User: The target is prophage pi2 protein 38, with this sequence: MKLSEFAAVMNELGIPCRYRQFRKGEKPKPPYAVYYQDGEDNLNADNEAYHTIKSVTVELITDKKNEALEDTLKSLFNQNKLFFEFSDEMYIESEGLYQVIYDVSLI

The starting antibody Fv, numbered sequentially along each chain, is: VH: QVELVQSGAEVKKPGESLKISCKGSGYNFNQHNIGWVRQAPGKGLEWMGIILELLLATRYSPSFQGQVTISADKSISTAYLQWSSLKASDTAMYYCATRYVGRKYLDYWGQGTLVTVSS VL: DIALTQPASVSGSPGQSITISCTGTSSDVELINYISWYQQHPGKAPKLMIYDVSNRPSGVSNRFSGSKSGNTASLTISGLQAEDEADYYCSSLDVLTLYTVFGGGTKLTVL

Predicted structure:
Amino acid sequence: MKLSEFAAVMNELGIPCRYRQFRKGEKPKPPYAVYYQDGEDNLNADNEAYHTIKSVTVELITDKKNEALEDTLKSLFNQNKLFFEFSDEMYIESEGLYQVIYDVSLI
Amino acid sequence: QVELVQSGAEVKKPGESLKISCKGSGYNFNQHNIGWVRQAPGKGLEWMGIILELLLATRYSPSFQGQVTISADKSISTAYLQWSSLKASDTAMYYCATRYVGRKYLDYWGQGTLVTVSS
Amino acid sequence: DIALTQPASVSGSPGQSITISCTGTSSDVELINYISWYQQHPGKAPKLMIYDVSNRPSGVSNRFSGSKSGNTASLTISGLQAEDEADYYCSSLDVLTLYTVFGGGTKLTVL
Repeated sequence: MKLSEFAAVMNELGIPCRYRQFRKGEKPKPPYAVYYQDGEDNLNADNEAYHTIKSVTVELITDKKNEALEDTLKSLFNQNKLFFEFSDEMYIESEGLYQVIYDVSLI
Repeated sequence: QVELVQSGAEVKKPGESLKISCKGSGYNFNQHNIGWVRQAPGKGLEWMGIILELLLATRYSPSFQGQVTISADKSISTAYLQWSSLKASDTAMYYCATRYVGRKYLDYWGQGTLVTVSS
Repeated sequence: DIALTQPASVSGSPGQSITISCTGTSSDVELINYISWYQQHPGKAPKLMIYDVSNRPSGVSNRFSGSKSGNTASLTISGLQAEDEADYYCSSLDVLTLYTVFGGGTKLTVL
């Protein structure tokens, strides 16, 4: 899956989504999401062209814990057959924000 | 399973307002988005727009932007299609249909609401 | 702009196989990967017959099958029956806008 196709998947959340970061002065009110490629693995298969796996980090930003939004994001990944793992959750006290992080594999 | 029940047929005059409904049951309202489809008499299916049920965000077809209002009331699992001023050309069958989050197709359809606008 | 083109009508005799085509005007191959097909009898709501090119929902006869080749998706109905007489619409999603796109519809007549 290309990053442009993954952008379309994220678009179905119905919240602002940007690759890596929002531009200065364009940062929306929560909830919003950012995503970025932070790795790429090449799987070599005997007698075949190798497969490229893109490692994408998704950060979900909310002003309070929002399990319904997290469940919707997971449903989006499942329906698009994207392997994902929960990575971390942080509370950013200076901003009053929750940050929920997923690692997603694009094959 | 998922069921969509639409409000009954309407006979209206040009210039009147109208709000029709689509009540859903048997599903998680946050994960089943509701789209609206128009079918003029003897014509094909025409996409109007969708409401993304989680945060009630709407996405309109360019042909219907500014001409109708799509809304929902999550407390009663009901989506709405509304006109402020009907035209004779609004005479059609109107369907609501679900699209589960992440799917690319319309899973379940309401029975339709016939709207007739004539002098 | 994305458009899906279908023949206006097709016909067949009971027991035959027929195929309805759906051709995209976009060069985006991804659109054809999401083709769904709807059957509509007169006065009735459309019914989902095929999704994601070739998958059948539960309760849909295996006489209905879907395929694609290049920028064209196809619905095939084998063992044609009188009750298959209906309008058939192909559809896809523009994933950037979340708009559903419908083909113009094909009237199937069973002779």

Reply: All structures here are predicted, and the binding outcomes are computed from them rather than measured.

User: How does VH Q31H alter the way the binder recognises the target?

Reply: Predicted recognition worsens. VH Q31, in CDR-H1, hydrogen-bonds to S75 on a target helix. Histidine loses that bond and only grazes target D71, T72 and S75. Its rigid ring may place a polar group less readily than flexible glutamine does. The starting design remains the current lead.

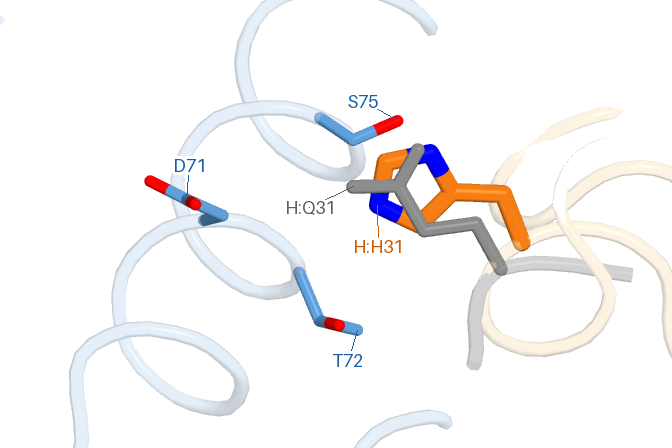
VH Q31H, with the old side chain in gray, the new one in orange, and target D71, T72 and S75 in blue. Each close-up shows one of several predicted models, with close polar atoms joined by dashes; the discussion ignores those that don't recur across predictions.

User: If we introduce VH V101W, should we expect the binder to improve?

Reply: No, expect a steep decline. VH V101, in CDR-H3, rests against target T72 and L76, one helical turn apart. With tryptophan, the binder has no reliably predicted position on the target, so there are no new contacts to interpret. The large indole probably cannot fit where valine sits. VH V101 stays.

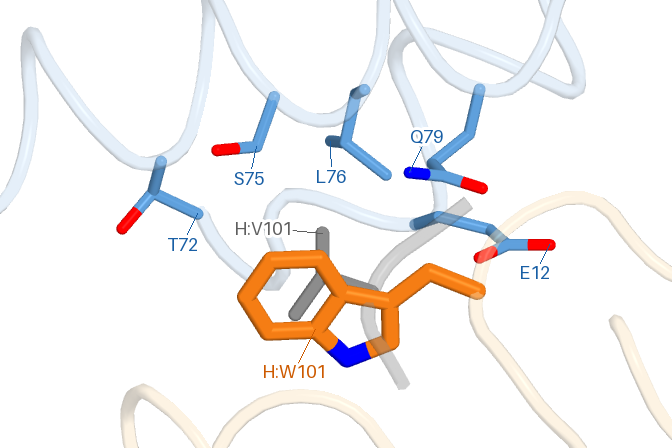
VH V101W beside target E12, T72, S75, L76 and Q79.

User: What does VH K104H do to the binder's affinity for the target?

Reply: It sharply lowers predicted affinity. VH K104, in CDR-H3, hydrogen-bonds to target N80, and the histidine variant yields no trustworthy model of the complex. Histidine is shorter and mostly neutral, which suggests that lysine's reach, charge or both matter. The edit is dropped.

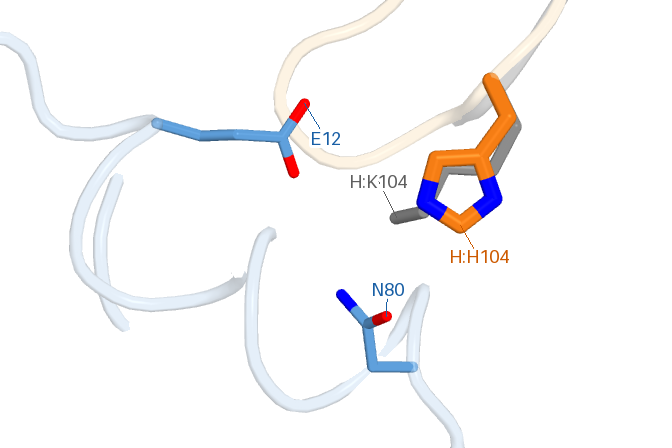
VH K104H laid onto the earlier design's pose, with target E12 and N80.

User: Is the VH A57N variant expected to keep, gain or lose binding?

Reply: It is likely to gain binding. VH A57, in CDR-H2, hardly reaches G14 in a target loop, whereas asparagine hydrogen-bonds to its backbone. Glycine has no side chain to grip, so a small amide is a natural partner.

Nearby, VH E53 gains a hydrogen bond to target T72, VH L55 meets target P31, and VH L54 trades target A68 for L13. The benefit may come from these shifts as well as the new backbone bond. This variant becomes the current lead.

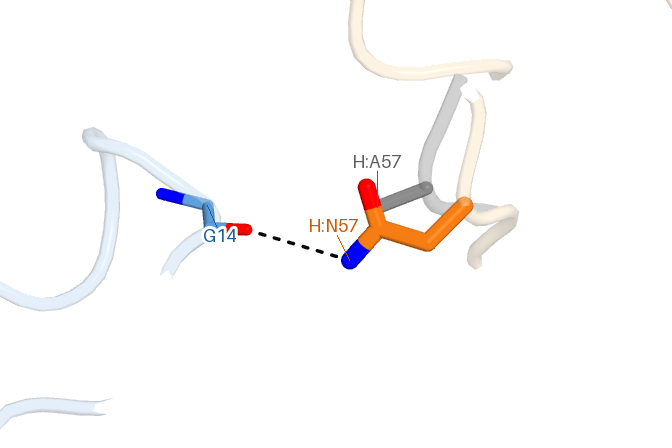
VH A57N beside target G14.

User: How does VH L55E change recognition of the target?

Reply: Recognition is predicted to worsen. VH L55, in CDR-H2, lies against the nonpolar target loop residues I15 and P31. Glutamate keeps only the I15 contact, and putting a charge on this patch is probably costly.

Among other shifts, hydrogen bonds form from VH R59 to target N11 and from the VH G102 backbone to target E12, while those from VH E53 to target T72 and from the VL V95 backbone to target N11 disappear. The current lead keeps its leucine.

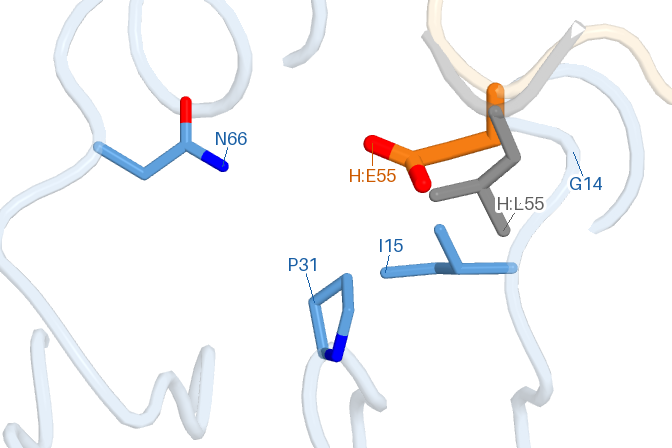
VH L55E with target G14, I15, P31 and N66.

User: Should we expect an improvement from VL L96S?

Reply: No, expect no meaningful change. VL L96, in CDR-L3, hydrogen-bonds to target N11 through its own backbone, and serine does the same. That probably explains why two such different side chains are tolerated. The edit is not carried forward.

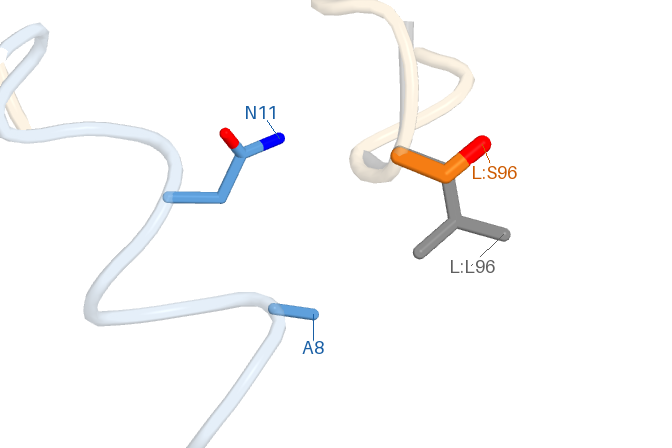
VL L96S near target A8 and N11.

User: What does VH L54Y do to affinity?

Reply: Nothing meaningful; predicted affinity holds steady. VH L54, in CDR-H2, nestles among target L13, I15, L69 and T72. Tyrosine keeps all but I15 and adds a hydrogen bond to the target L13 backbone. However, VH E53 loses its bond to target T72, VH N57 its bond to target G14, and VH L55 its contact with target P31. The gains and losses appear to cancel, and the current lead stands.

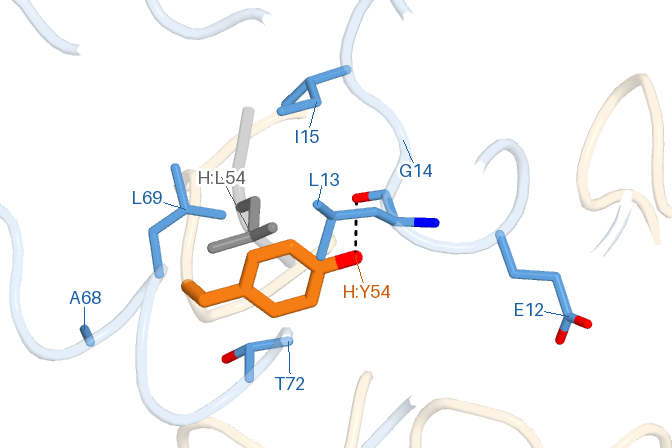
VH L54Y among target L13, G14, I15, L69 and T72.

User: With VH A57N in place, is VH Q31H expected to keep, gain or lose binding?

Reply: It is likely to lose binding again. In the current lead, VH Q31 only brushes target D71 and S75, while histidine settles against target D71 and T72. The variant ranks lower despite this closer packing, so the contacts do not explain the result. Glutamine stays.

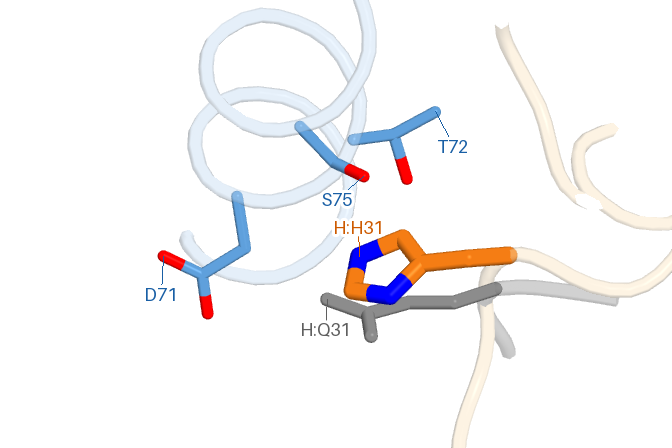
VH Q31H beside target D71, T72 and S75.

User: How does VH L54V alter recognition?

Reply: Predicted recognition improves. Leucine touches target L13, I15, L69 and T72, and valine retains just I15 and L69. A shorter contact list does not itself explain a gain, but a compact, branched side chain may fit those two hydrophobic residues with less strain than leucine or tyrosine. The current lead is now VH A57N/L54V.

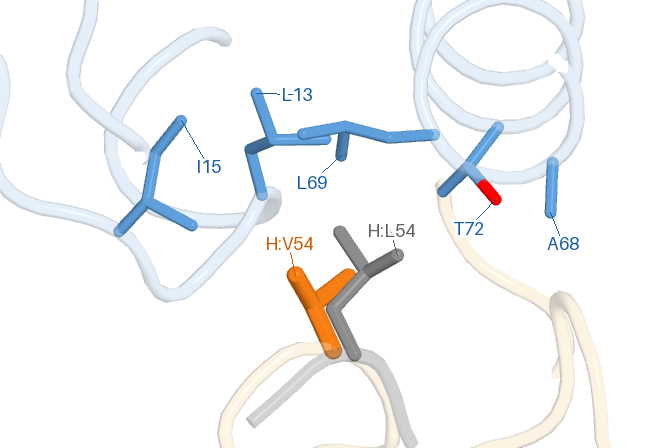
VH L54V among target L13, I15, A68, L69 and T72.

User: If we introduce VH L55E next to that valine, should the binder improve?

Reply: No, expect a decline. Of leucine's partners, target I15 and P31, glutamate this time keeps only P31. VH V54 also trades target I15 for T72, and VH Q31 stops packing against T72. Glutamate thus covers only part of the nonpolar patch in both backgrounds, which supports the idea that it suits this surface poorly. The edit is dropped.

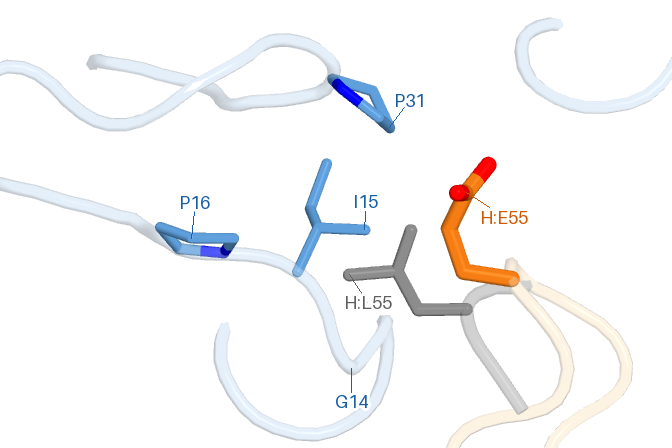
VH L55E with target G14, I15, P16 and P31.

User: What does VH G102E do to the binder's affinity?

Reply: It greatly lowers predicted affinity. VH G102, in CDR-H3, sits just within reach of target E12, L76, Q79 and N80. With glutamate, the complex cannot be modelled with confidence. There may be no room for the side chain, its charge may repel target E12, or the loop may need glycine's flexibility; this variant cannot separate those possibilities. Glycine stays.

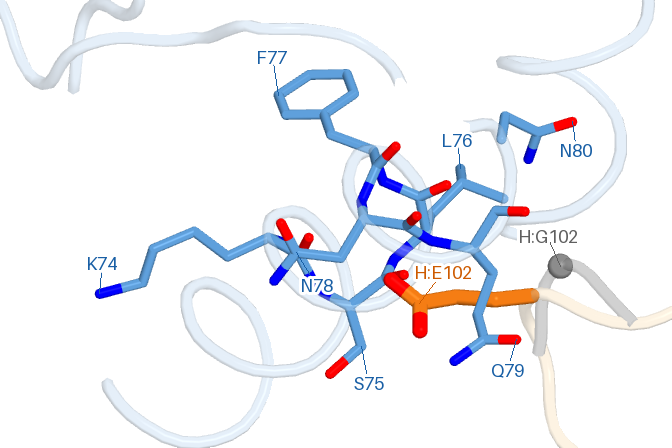
VH G102E laid onto the earlier design's pose, with target K74 through N80.

User: Would the VH E53Y variant keep, gain or lose binding?

Reply: It is predicted to lose binding. VH E53, in CDR-H2, hydrogen-bonds to target T72. Tyrosine also bonds to T72 and packs against it, and the VH N30 backbone gains a bond to the same residue. Yet VH Q31 loses its packing there, and VH N57 loses its bond to target G14. Accommodating the ring may cost its neighbours more than it adds. The current lead is unchanged.

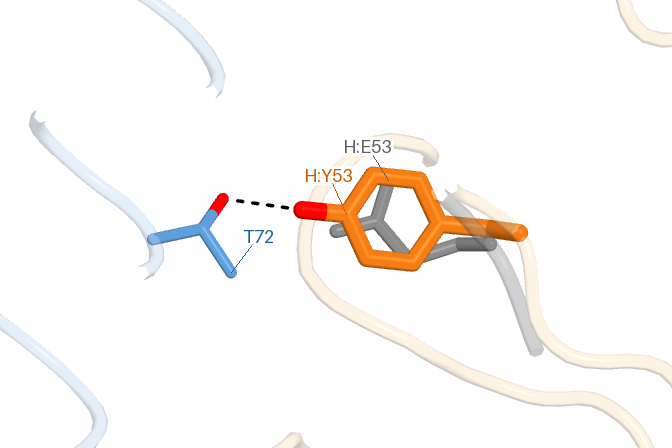
VH E53Y beside target T72.

User: How does VH N57F affect the way the binder recognises the target?

Reply: Predicted recognition becomes far worse. Phenylalanine's side chain cannot replace asparagine's hydrogen bond to the target G14 backbone, and it merely skims target G14 and I15. VH V54 shifts from target I15 to A68 and T72, VH L55 picks up target L69, and target T72 loses its VH Q31 packing and VH E53 bond. Taken with alanine, this suggests that the position favors a small polar side chain. VH N57 stays.

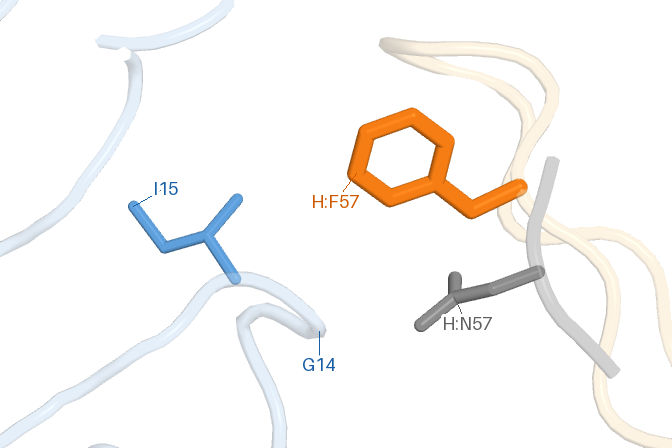
VH N57F beside target G14 and I15.

User: If we introduce VH K104L, should we expect an improvement?

Reply: No, expect a large decline. In the current lead, VH K104 links two target helices through a salt bridge with E12 and a hydrogen bond to N80. Leucine's side chain can make neither, and no dependable binding arrangement emerges. As with histidine, the likely cause is the loss of a long, positively charged side chain. Lysine is retained.

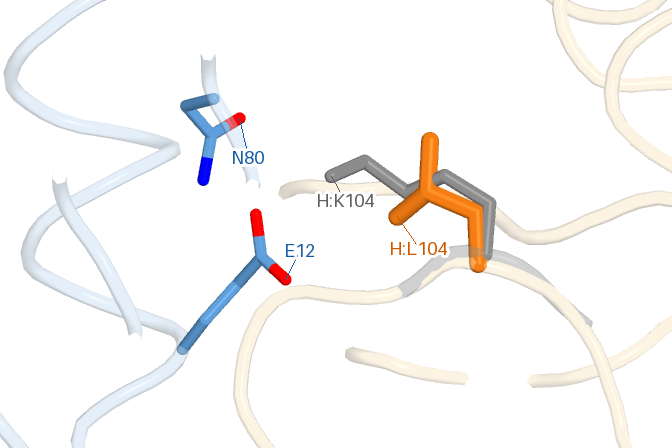
VH K104L laid onto the earlier design's pose, with target E12 and N80.

User: What does VH L55Y do to affinity for the target?

Reply: It lowers predicted affinity by a wide margin. Leucine contacts target I15 and P31, but tyrosine holds only P31. VH V54 also loses target I15, and target T72 loses its VH Q31 packing and VH E53 bond. New contacts from VH N30 to target A68 and T72, and from VH L52 to target G14, do not appear to compensate. With glutamate also faring poorly, this patch seems to prefer a medium-sized aliphatic residue. The edit is dropped.

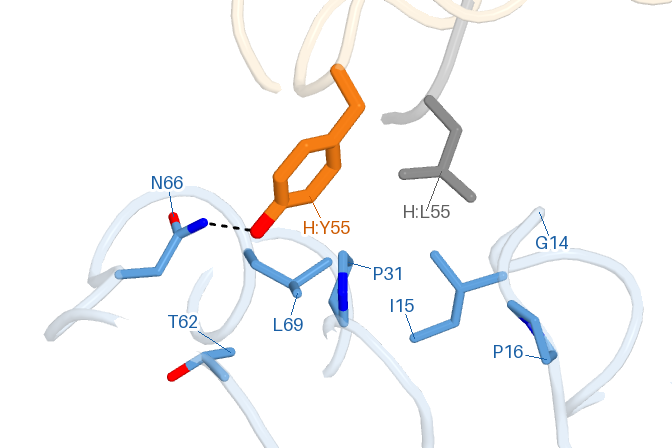
VH L55Y among target G14, I15, P16, P31 and L69.

User: Which design is best overall?

Reply: VH A57N/L54V, with VL unchanged, ranks far above the starting design and has a confidently predicted interface. Its sequence is: VH: QVELVQSGAEVKKPGESLKISCKGSGYNFNQHNIGWVRQAPGKGLEWMGIILEVLLNTRYSPSFQGQVTISADKSISTAYLQWSSLKASDTAMYYCATRYVGRKYLDYWGQGTLVTVSS VL: DIALTQPASVSGSPGQSITISCTGTSSDVELINYISWYQQHPGKAPKLMIYDVSNRPSGVSNRFSGSKSGNTASLTISGLQAEDEADYYCSSLDVLTLYTVFGGGTKLTVL

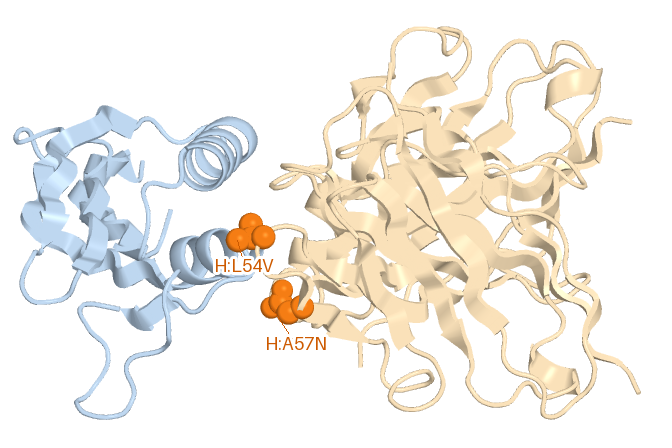
The whole final complex, with the target in pale blue, the binder in pale orange, and the VH A57N/L54V side chains as orange spheres.

User: What does this target want from a binder?

Reply: In CDR-H2, the predictions favor modest side chains matched to the local surface: compact VH V54 against target I15 and L69, aliphatic VH L55 against target I15 and P31, the VH N57 amide at the target G14 backbone, and VH E53 as a hydrogen-bond partner for target T72.

Along the target helices, they favor flexible, polar VH Q31 at S75, small hydrophobic VH V101 at T72 and L76, glycine at VH position 102, and long, positive VH K104 between E12 and N80. VH Y100 and R103 also engage target Q79, though no edit tests them.

In VL, V95 and L98 cover target A8 and E12 respectively, and the V95 and L96 backbones bond to target N11, with serine tolerated at position 96. VL E30 lies near the like-charged target E5, a possible but untested liability.

The predictions argue against aromatic bulk at VH positions 53, 55, 57 and 101, glutamate at 55 or 102, histidine at 31, and histidine or leucine at 104. They appear to favor a fit that preserves neighbouring interactions over simply adding contacts.